The surface covered by this antibody Fv took in the end of a helix, the loop after it and the neighbouring strands of an NAD(+)--protein-arginine ADP-ribosyltransferase from Flavobacteriales.

Target sequence: MTAEYSAMKDLMMLACSKLPKQLNVTVFRGAGLTESNFEKTLIKGQKFNFKGHFTSSSIDDFIADDFRRVGNGDVIWQIESKTGVDLKMINSSESEVLFKPYTQYELIDIVSSTKNHNVYIYKIKEL

Starting binder: VH: QVQLQQSGPRLVRPSQTLSLTCAISGDSITNFRALWNWIRQSPSRGLEWLGYTLYLSGWSNDYAVSVKSRITVNPDTSRNQFTLQLNSVTPEDTALYYCARLDRLTEETYWGQGTLVTVSS VL: QSALTQPASVSGSPGQSITISCTGTSSDVGNNELVSWYQQHPDKAPKVLLYYVSKRPSGVSSRFSGSKSGNTASLTISGLQAEDQADYHCSSLTEDQKWVFGGGTKLTVL

The two are predicted to dock like this:
């Protein structure tokens, strides 16, 4: 299990180093309920990262909202990519964009979703 | 306009619990933009942040390390207010206590009027 | 004691400019844009003068300006006036969401 996880992490890092980066592309991530509470206390202008986790996202906001809903979460991250890598060369049926661990972001704005007032859109940009 | 009105006793005996209330008008305690804080001020320590509560799909709290073992900040949605509870007080807890709203998006702050609490026998 | 270091007092004459410093760590100040300044007159609650290092809320005079260099943030008051006599506090919101304050600076207008 630990060896399998380490090997998967190494493969994902290799993908991030080899695949084209998505500069100035807006991508979306639906957050589940069990995500860290630090997101809830973020302040506009704050610099942060998601620690040692890869961040999966989609160019399709409908897909991101579906992941949020399935995870019973209240947050959609709207990310302005700088170094995110498009995984379509590996999986042509997916619109996935992947960010490396410790990628730095800045919180730009938080708005309520016009589609669901119990959902909040965290607008962030990669630094 | 957001206004914060404080209430509570001004004299507390050592070892007892200090309890203060901050009533909110012009905003909702469940506003996701707001951190609802308690801060105190004394001549020897200046301004000292104590803790906050925040609502976003549930309540989150954080507290200063110096008081973490003794403090609770409790929201009350039905009364649109929040309370400070500080246990086991000593004379070193004598201070001017403020509640304050910090806006997560503009960093504007609104402060209560202040409550001078004396901890003395 | 205070996570942020300010001079205990500063003084100036009307019309002069004065600067109050606020020094902290790289995490509290150097790499942190969430630095604020508060003015406090006697028997009043603090009032925000600047946030995000240098931005002024509506209604705050342009005589108040802010900057940051290295681990030191600075508040500059130009055209000093008698009503500027007050206590001034810097603050920072740390990366772990703690609100920290400087020890405060008493400004005397001579």
């Amino acid at each position: 299990m630990t060896a399998e996880y380490s090997a998967m992490k190494d493969l994902m890092m290799l993908a991030c180093s080899k695949l084209p980066k998505q500069l100035n592309v807006t991508v979306f991530r639906g957050a589940g309920l069990t995500e860290s509470n630090f997101e809830k206390t973020l302040i506009k202008g704050q610099k942060f990262n998601f620690k040692g986790h890869f961040t999966s996202s989609s160019i399709d906001d409908f897909i991101a909202d579906d992941f949020r809903r399935v995870g019973n979460g209240d947050v959609i991250w709207q990310i302005e990519s700088k170094t995110g890598v498009d995984l379509k060369m590996i999986n042509s049926s997916e619109s996935e964009v992947l960010f490396k661990p410790y990628t730095q972001y800045e919180l730009i704005d938080i708005v309520s979703s016009t589609k669901n007032h119990n959902v909040y859109i965290y607008k962030i940009k990669e630094l | 306009q957001v206004q914060l009105q404080q209430s509570g006793p001004r004299l507390v005996r050592p070892s007892q619990t200090l309890s203060l209330t901050c009533a909110i008008s012009g905003d909702s305690i469940t506003n996701f933009r707001a951190l609802w804080n308690w801060i105190r001020q004394s001549p020897s320590r200046g301004l000292e942040w104590l803790g906050y509560t925040l609502y976003l799909s549930g309540w989150s709290n954080d507290y200063a390390v110096s008081v973490k073992s003794r403090i609770t900040v409790n929201p009350d949605t039905s009364r649109n207010q929040f309370t400070l509870q500080l246990n086991s007080v000593t004379p070193e807890d004598t201070a001017l206590y403020y509640c304050a709203r910090l806006d997560r998006l503009t960093e504007e702050t609104y402060w209560g009027q202040g409550t001078l609490v004396t901890v003395s026998s | 004691q205070s996570a942020l270091t300010q001079p205990a007092s500063v003084s100036g004459s009307p019309g002069q400019s004065i600067t109050i410093s606020c020094t902290g760590t790289s995490s509290d100040v150097g790499n942190n844009e969430l630095v604020s300044w508060y003015q406090q007159h006697p028997d009043k609650a603090p009032k925000v003068l600047l946030y995000y290092v240098s931005k002024r809320p509506s209604g705050v005079s342009s005589r108040f300006s802010g900057s940051k260099s290295g681990n030191t943030a600075s508040l500059t008051i130009s055209g000093l006036q008698a009503e500027d006599q007050a206590d001034y506090h810097c603050s920072s919101l740390t990366e772990d969401q703690k609100w920290v304050f400087g020890g405060g600076t008493k400004l005397t207008v001579l």

Every structure here was modelled, and every verdict on binding is a prediction drawn from those models, not a measurement. Numbering runs sequentially along each chain and follows no antibody scheme. Binder residues are marked heavy or light, and unmarked residues belong to the target. Each design was made from the running best, initially the starting binder.

The heavy Y52H variant was predicted to bind far less avidly than the running best. The tyrosine, in CDR-H2, had rested against T41 on the target's helix, and with histidine the binder could not be placed reliably. The smaller, more polar ring may have covered the threonine poorly.

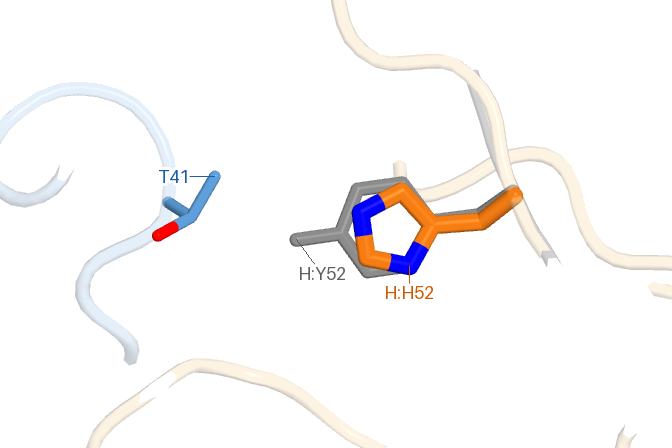
Heavy Y52H is laid onto the earlier design's pose, with the old side chain in gray, the new one in orange and target residue T41 in blue. These views use one predicted model apiece and draw its polar contacts as dashes; the discussion ignores those that don't recur across predictions.

Carrying heavy L105Y, the binder was severely impaired in predicted binding. This CDR-H3 leucine had made a hydrophobic contact with I110, on a target strand. The variant gave no trustworthy model of the complex, perhaps because a long, rigid tyrosine could not fit where two aliphatic side chains had met.

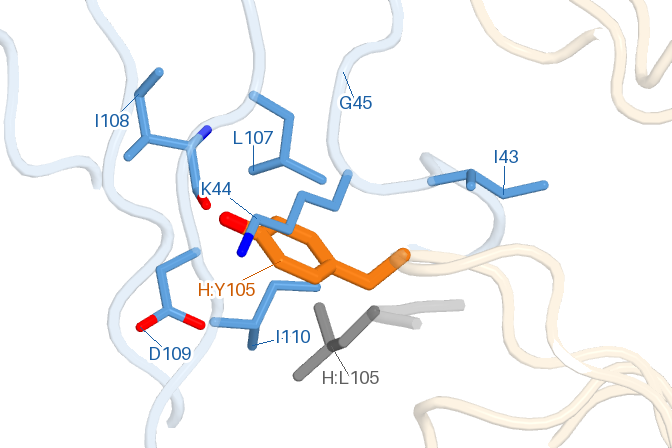
Heavy L105Y is overlaid on the earlier pose, with target residues including K44, I108 and I110.

Light L34H sharply lowered the computed affinity. From CDR-L1, the leucine had lain against I43 and Q46, where the target's loop ran into a strand. No dependable binding mode emerged with histidine, whose polar ring was probably a poor partner for the isoleucine.

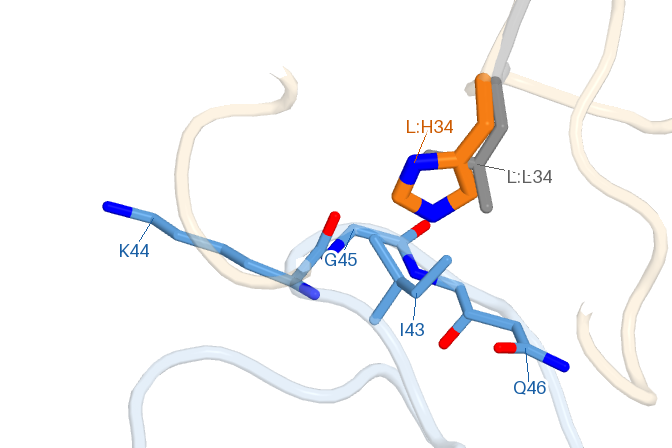
Light L34H is superimposed on the earlier pose beside I43, K44, G45 and Q46.

The light L34Y variant was expected to bind much more weakly than the running best. Tyrosine offered I43 and Q46 more hydrophobic surface than histidine had, yet the binder's placement was again uncertain. Together, the two mutations suggested that leucine's branched shape suited this spot better than a flat ring with a polar group.

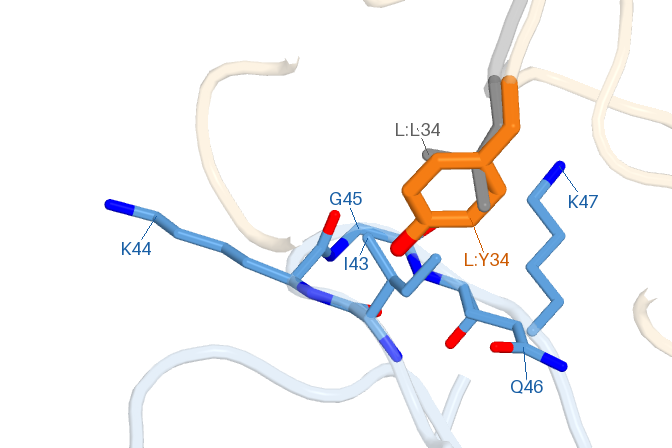
Light L34Y is laid onto the earlier pose alongside target residues I43 to K47.

With heavy L54F + light L93D, predicted binding was greatly impaired. Heavy L54, in CDR-H2, had contacted K40 and T41, while light L93, in CDR-L3, had leaned on I43. The variant found no convincing position on the target. Phenylalanine may have crowded the helix, or aspartate may have buried a charge against the isoleucine, but the two effects could not be separated.

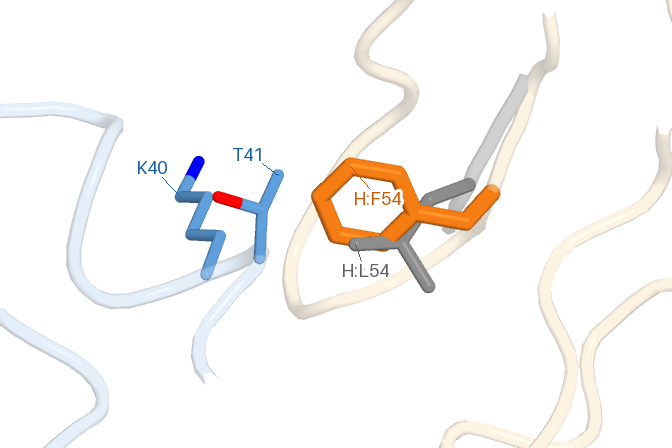
Heavy L54F is overlaid on the earlier pose next to K40 and T41.

Heavy L105F cut the modelled affinity steeply. Leucine's contact with I110 gave way to a complex too uncertain to interpret. Because phenylalanine lacks tyrosine's hydroxyl and also fared badly, aromatic bulk or shape seemed the likelier problem at this position.

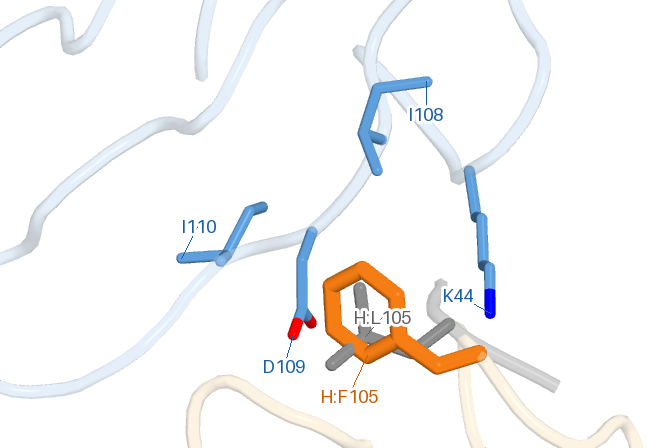
Heavy L105F is shown with K44, I108, D109 and I110.

The heavy F32P variant was predicted to hold the target far less tightly than the running best. The CDR-H1 phenylalanine had spanned I110 and Y120, and without it no reliable complex was obtained. Proline has little of that reach and also restricts the backbone, so lost packing, a distorted loop or both could have been responsible.

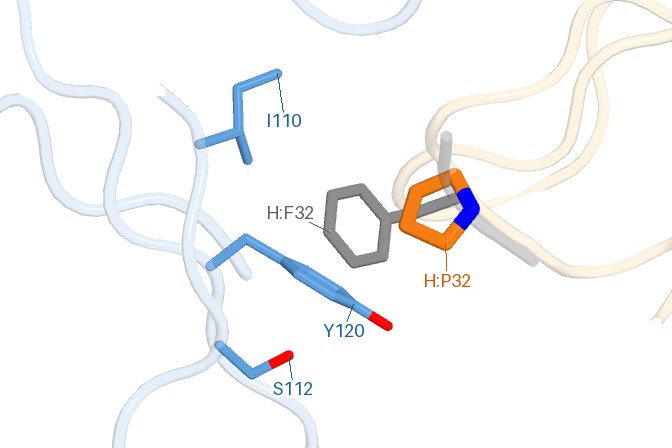
Heavy F32P is superimposed on the earlier pose near I110, S112 and Y120.

Carrying heavy R104W, the binder was badly impaired in computed binding. This CDR-H3 arginine had hydrogen-bonded to Y122 and the backbone of K40 and L42, lain along T41 and I43, and formed a main-chain hydrogen bond with the backbone of K44. The tryptophan variant could not be positioned with any certainty. A rigid indole with a single donor presumably could not replace a flexible side chain able to donate in several directions.

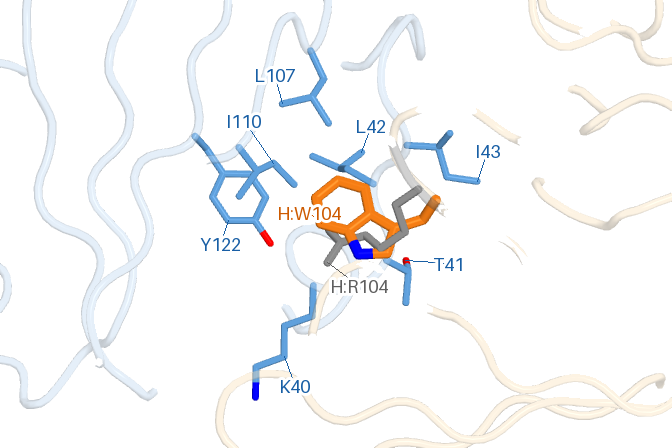
Heavy R104W is laid onto the earlier pose among target residues including K40, T41, L42, I43 and Y122.

Heavy S57Y brought a large drop in predicted affinity. The CDR-H2 serine had sat against D74 and hydrogen-bonded to it, whereas the variant had no well-defined binding mode. Tyrosine also has a hydroxyl, but holds it much farther from the backbone, probably too far for such a close partner.

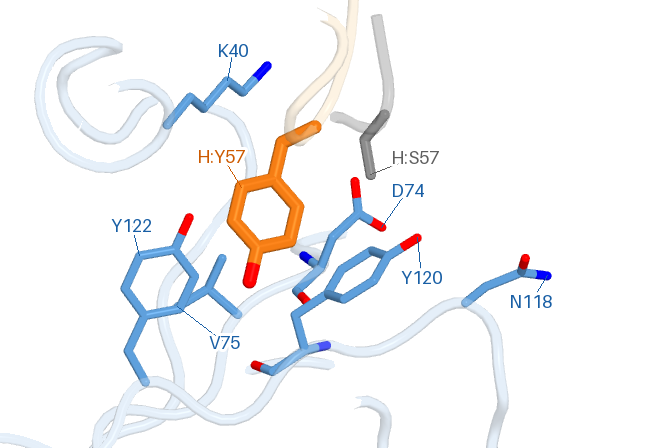
Heavy S57Y is overlaid on the earlier pose, with target residues including K40, D74 and Y120.

The heavy S60Y variant was predicted to bind more avidly than the running best. Serine at this CDR-H2 position had only grazed N37 and K40. Tyrosine lay against N37, K40 and T41 and hydrogen-bonded to K40, although the backbone of heavy L56 lost its own bond to that lysine. The ring apparently filled spare room along the helix, and the mutation was carried forward.

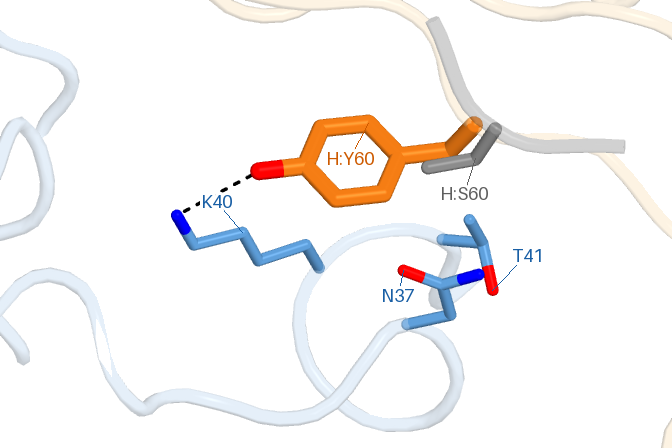
Heavy S60Y is shown beside N37, K40 and T41.

With heavy L54Y added, modelled binding was far poorer than in the new running best. The leucine had been in contact with T41, and the variant yielded no credible arrangement on the target. Crowding by the larger ring was a plausible cause, consistent with the earlier design containing heavy L54F.

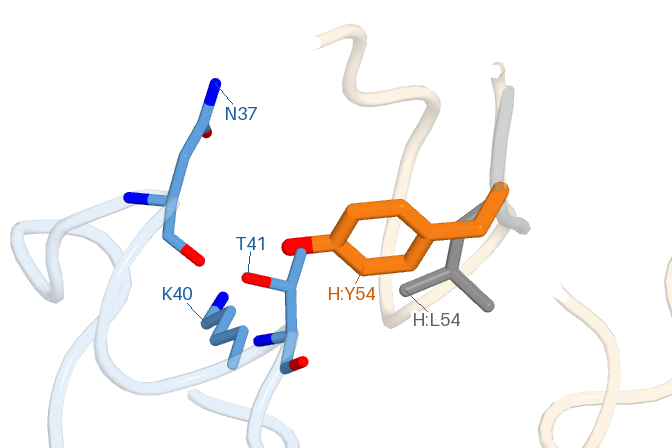
Heavy L54Y is superimposed on the earlier pose with N37, K40 and T41.

Light E33L lowered the expected affinity. The CDR-L1 glutamate had only brushed K47, and leucine made similarly faint contact with G45. Elsewhere, light Q97 lost a hydrogen bond to T41. Removing a negative charge near the lysine may have cost some attraction, but such marginal contacts did not fully explain the result.

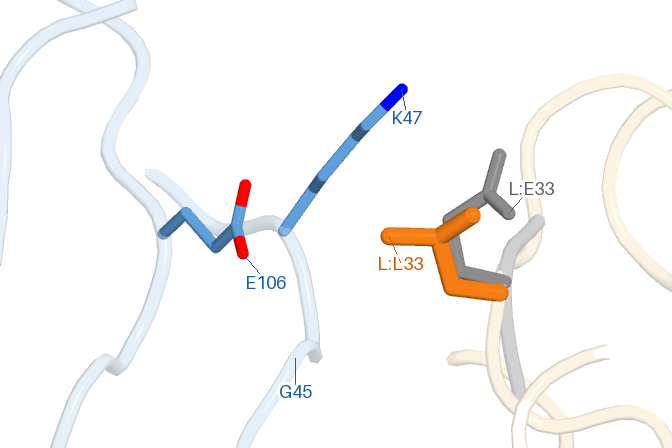
Light E33L is shown with G45, K47 and E106.

The heavy G58R variant was expected to bind more tightly than the running best. Glycine at this CDR-H2 position had made no lasting contact, whereas arginine reached target L33 and hydrogen-bonded to N37. Heavy Y60 gained a hydrogen bond to D74, as did the backbone of light T94 to Q46, while light Y52 lost its bond to E106. The long side chain seemed to extend the interface, and it joined heavy S60Y in the running best.

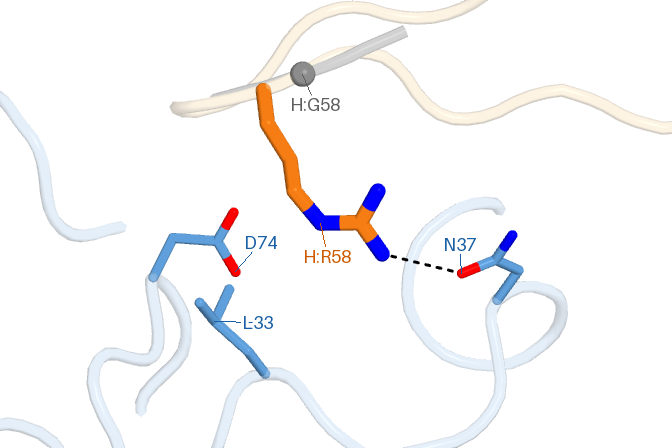
Heavy G58R is shown with target residues L33, N37 and D74.

Carrying heavy L54D, the binder was greatly weakened in predicted binding. Leucine had still rested on T41, and with aspartate the complex could not be modelled reliably. Burying a carboxylate there was probably costly. Since aromatic replacements had also fared badly, the position appeared to need both moderate size and a nonpolar surface.

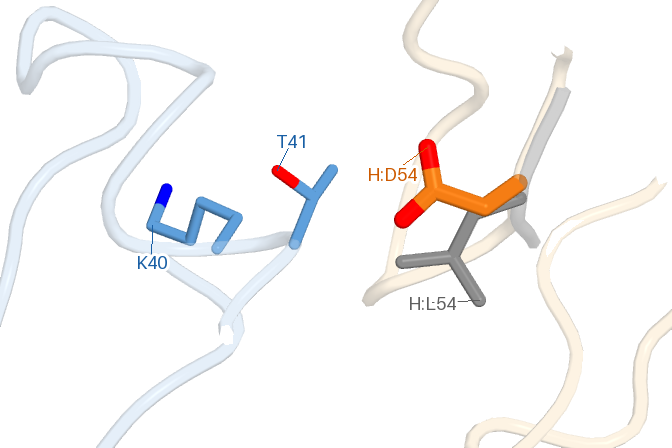
Heavy L54D is laid onto the earlier pose beside K40 and T41.

Light E33D + light E95L raised the predicted affinity, and both were kept. Light E33 had no persistent contact in the running best, and aspartate preserved its charge while just reaching K47. In CDR-L3, light E95 had merely skimmed Q46, whereas leucine settled against F38, Q46 and F48. Heavy R58 gained a salt bridge with D74, while light Q97 and the backbone of light T94 lost hydrogen bonds to Q46. Covering the phenylalanines with a nonpolar side chain made chemical sense, but neither mutation was tried alone, so the gain belonged to the pair.

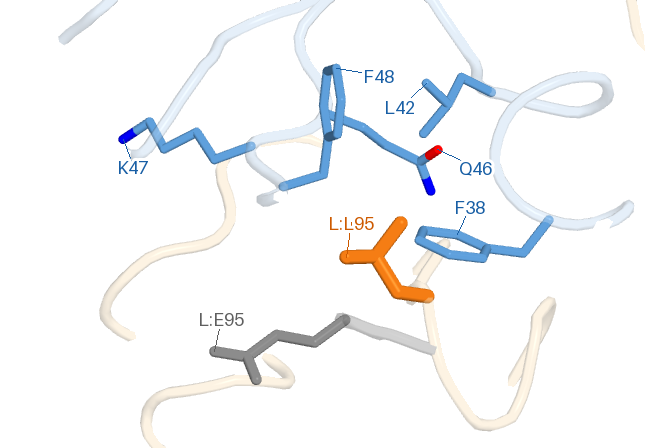
Light E95L is shown among F38, L42, Q46, K47 and F48.

The best design overall carried heavy G58R + heavy S60Y + light E33D + light E95L. It was predicted to bind far better than the starting binder, and its interface was modelled with confidence.

Final binder: VH: QVQLQQSGPRLVRPSQTLSLTCAISGDSITNFRALWNWIRQSPSRGLEWLGYTLYLSRWYNDYAVSVKSRITVNPDTSRNQFTLQLNSVTPEDTALYYCARLDRLTEETYWGQGTLVTVSS VL: QSALTQPASVSGSPGQSITISCTGTSSDVGNNDLVSWYQQHPDKAPKVLLYYVSKRPSGVSSRFSGSKSGNTASLTISGLQAEDQADYHCSSLTLDQKWVFGGGTKLTVL

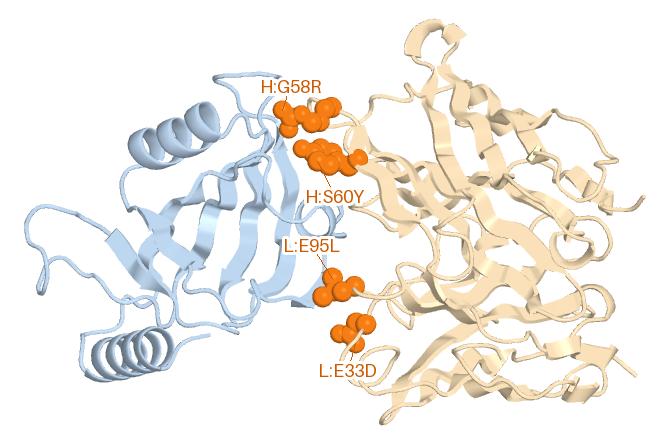
The whole final complex is shown with the target in pale blue, the binder in pale orange and the side chains that differ from the start as orange spheres.

Taken together, the predictions favored a binder that gripped the stretch from K40 to Q46 with both hydrogen bonds and close packing. Heavy R104 supplied donors to the target's backbone and Y122, while heavy L35, light L34 and light L93 gathered around I43. Heavy Y52 and heavy L54 covered T41, and heavy F32 and heavy L105 covered I110. A small hydroxyl side chain at heavy 57 suited D74.

The predicted gains came from positions that had made little or no contact. They favored tyrosine at heavy 60 along the helix, arginine at heavy 58 toward target L33 and D74, and, as a pair, aspartate at light 33 with leucine at light 95 against F38 and F48. The predictions argued against aromatic rings in place of the leucines at heavy 54, heavy 105 and light 34, an acid at heavy 54, and leucine in place of the acid at light 33. They also disfavored histidine at heavy 52, proline at heavy 32, and bulky rings replacing the hydrogen-bonding side chains at heavy 57 and heavy 104.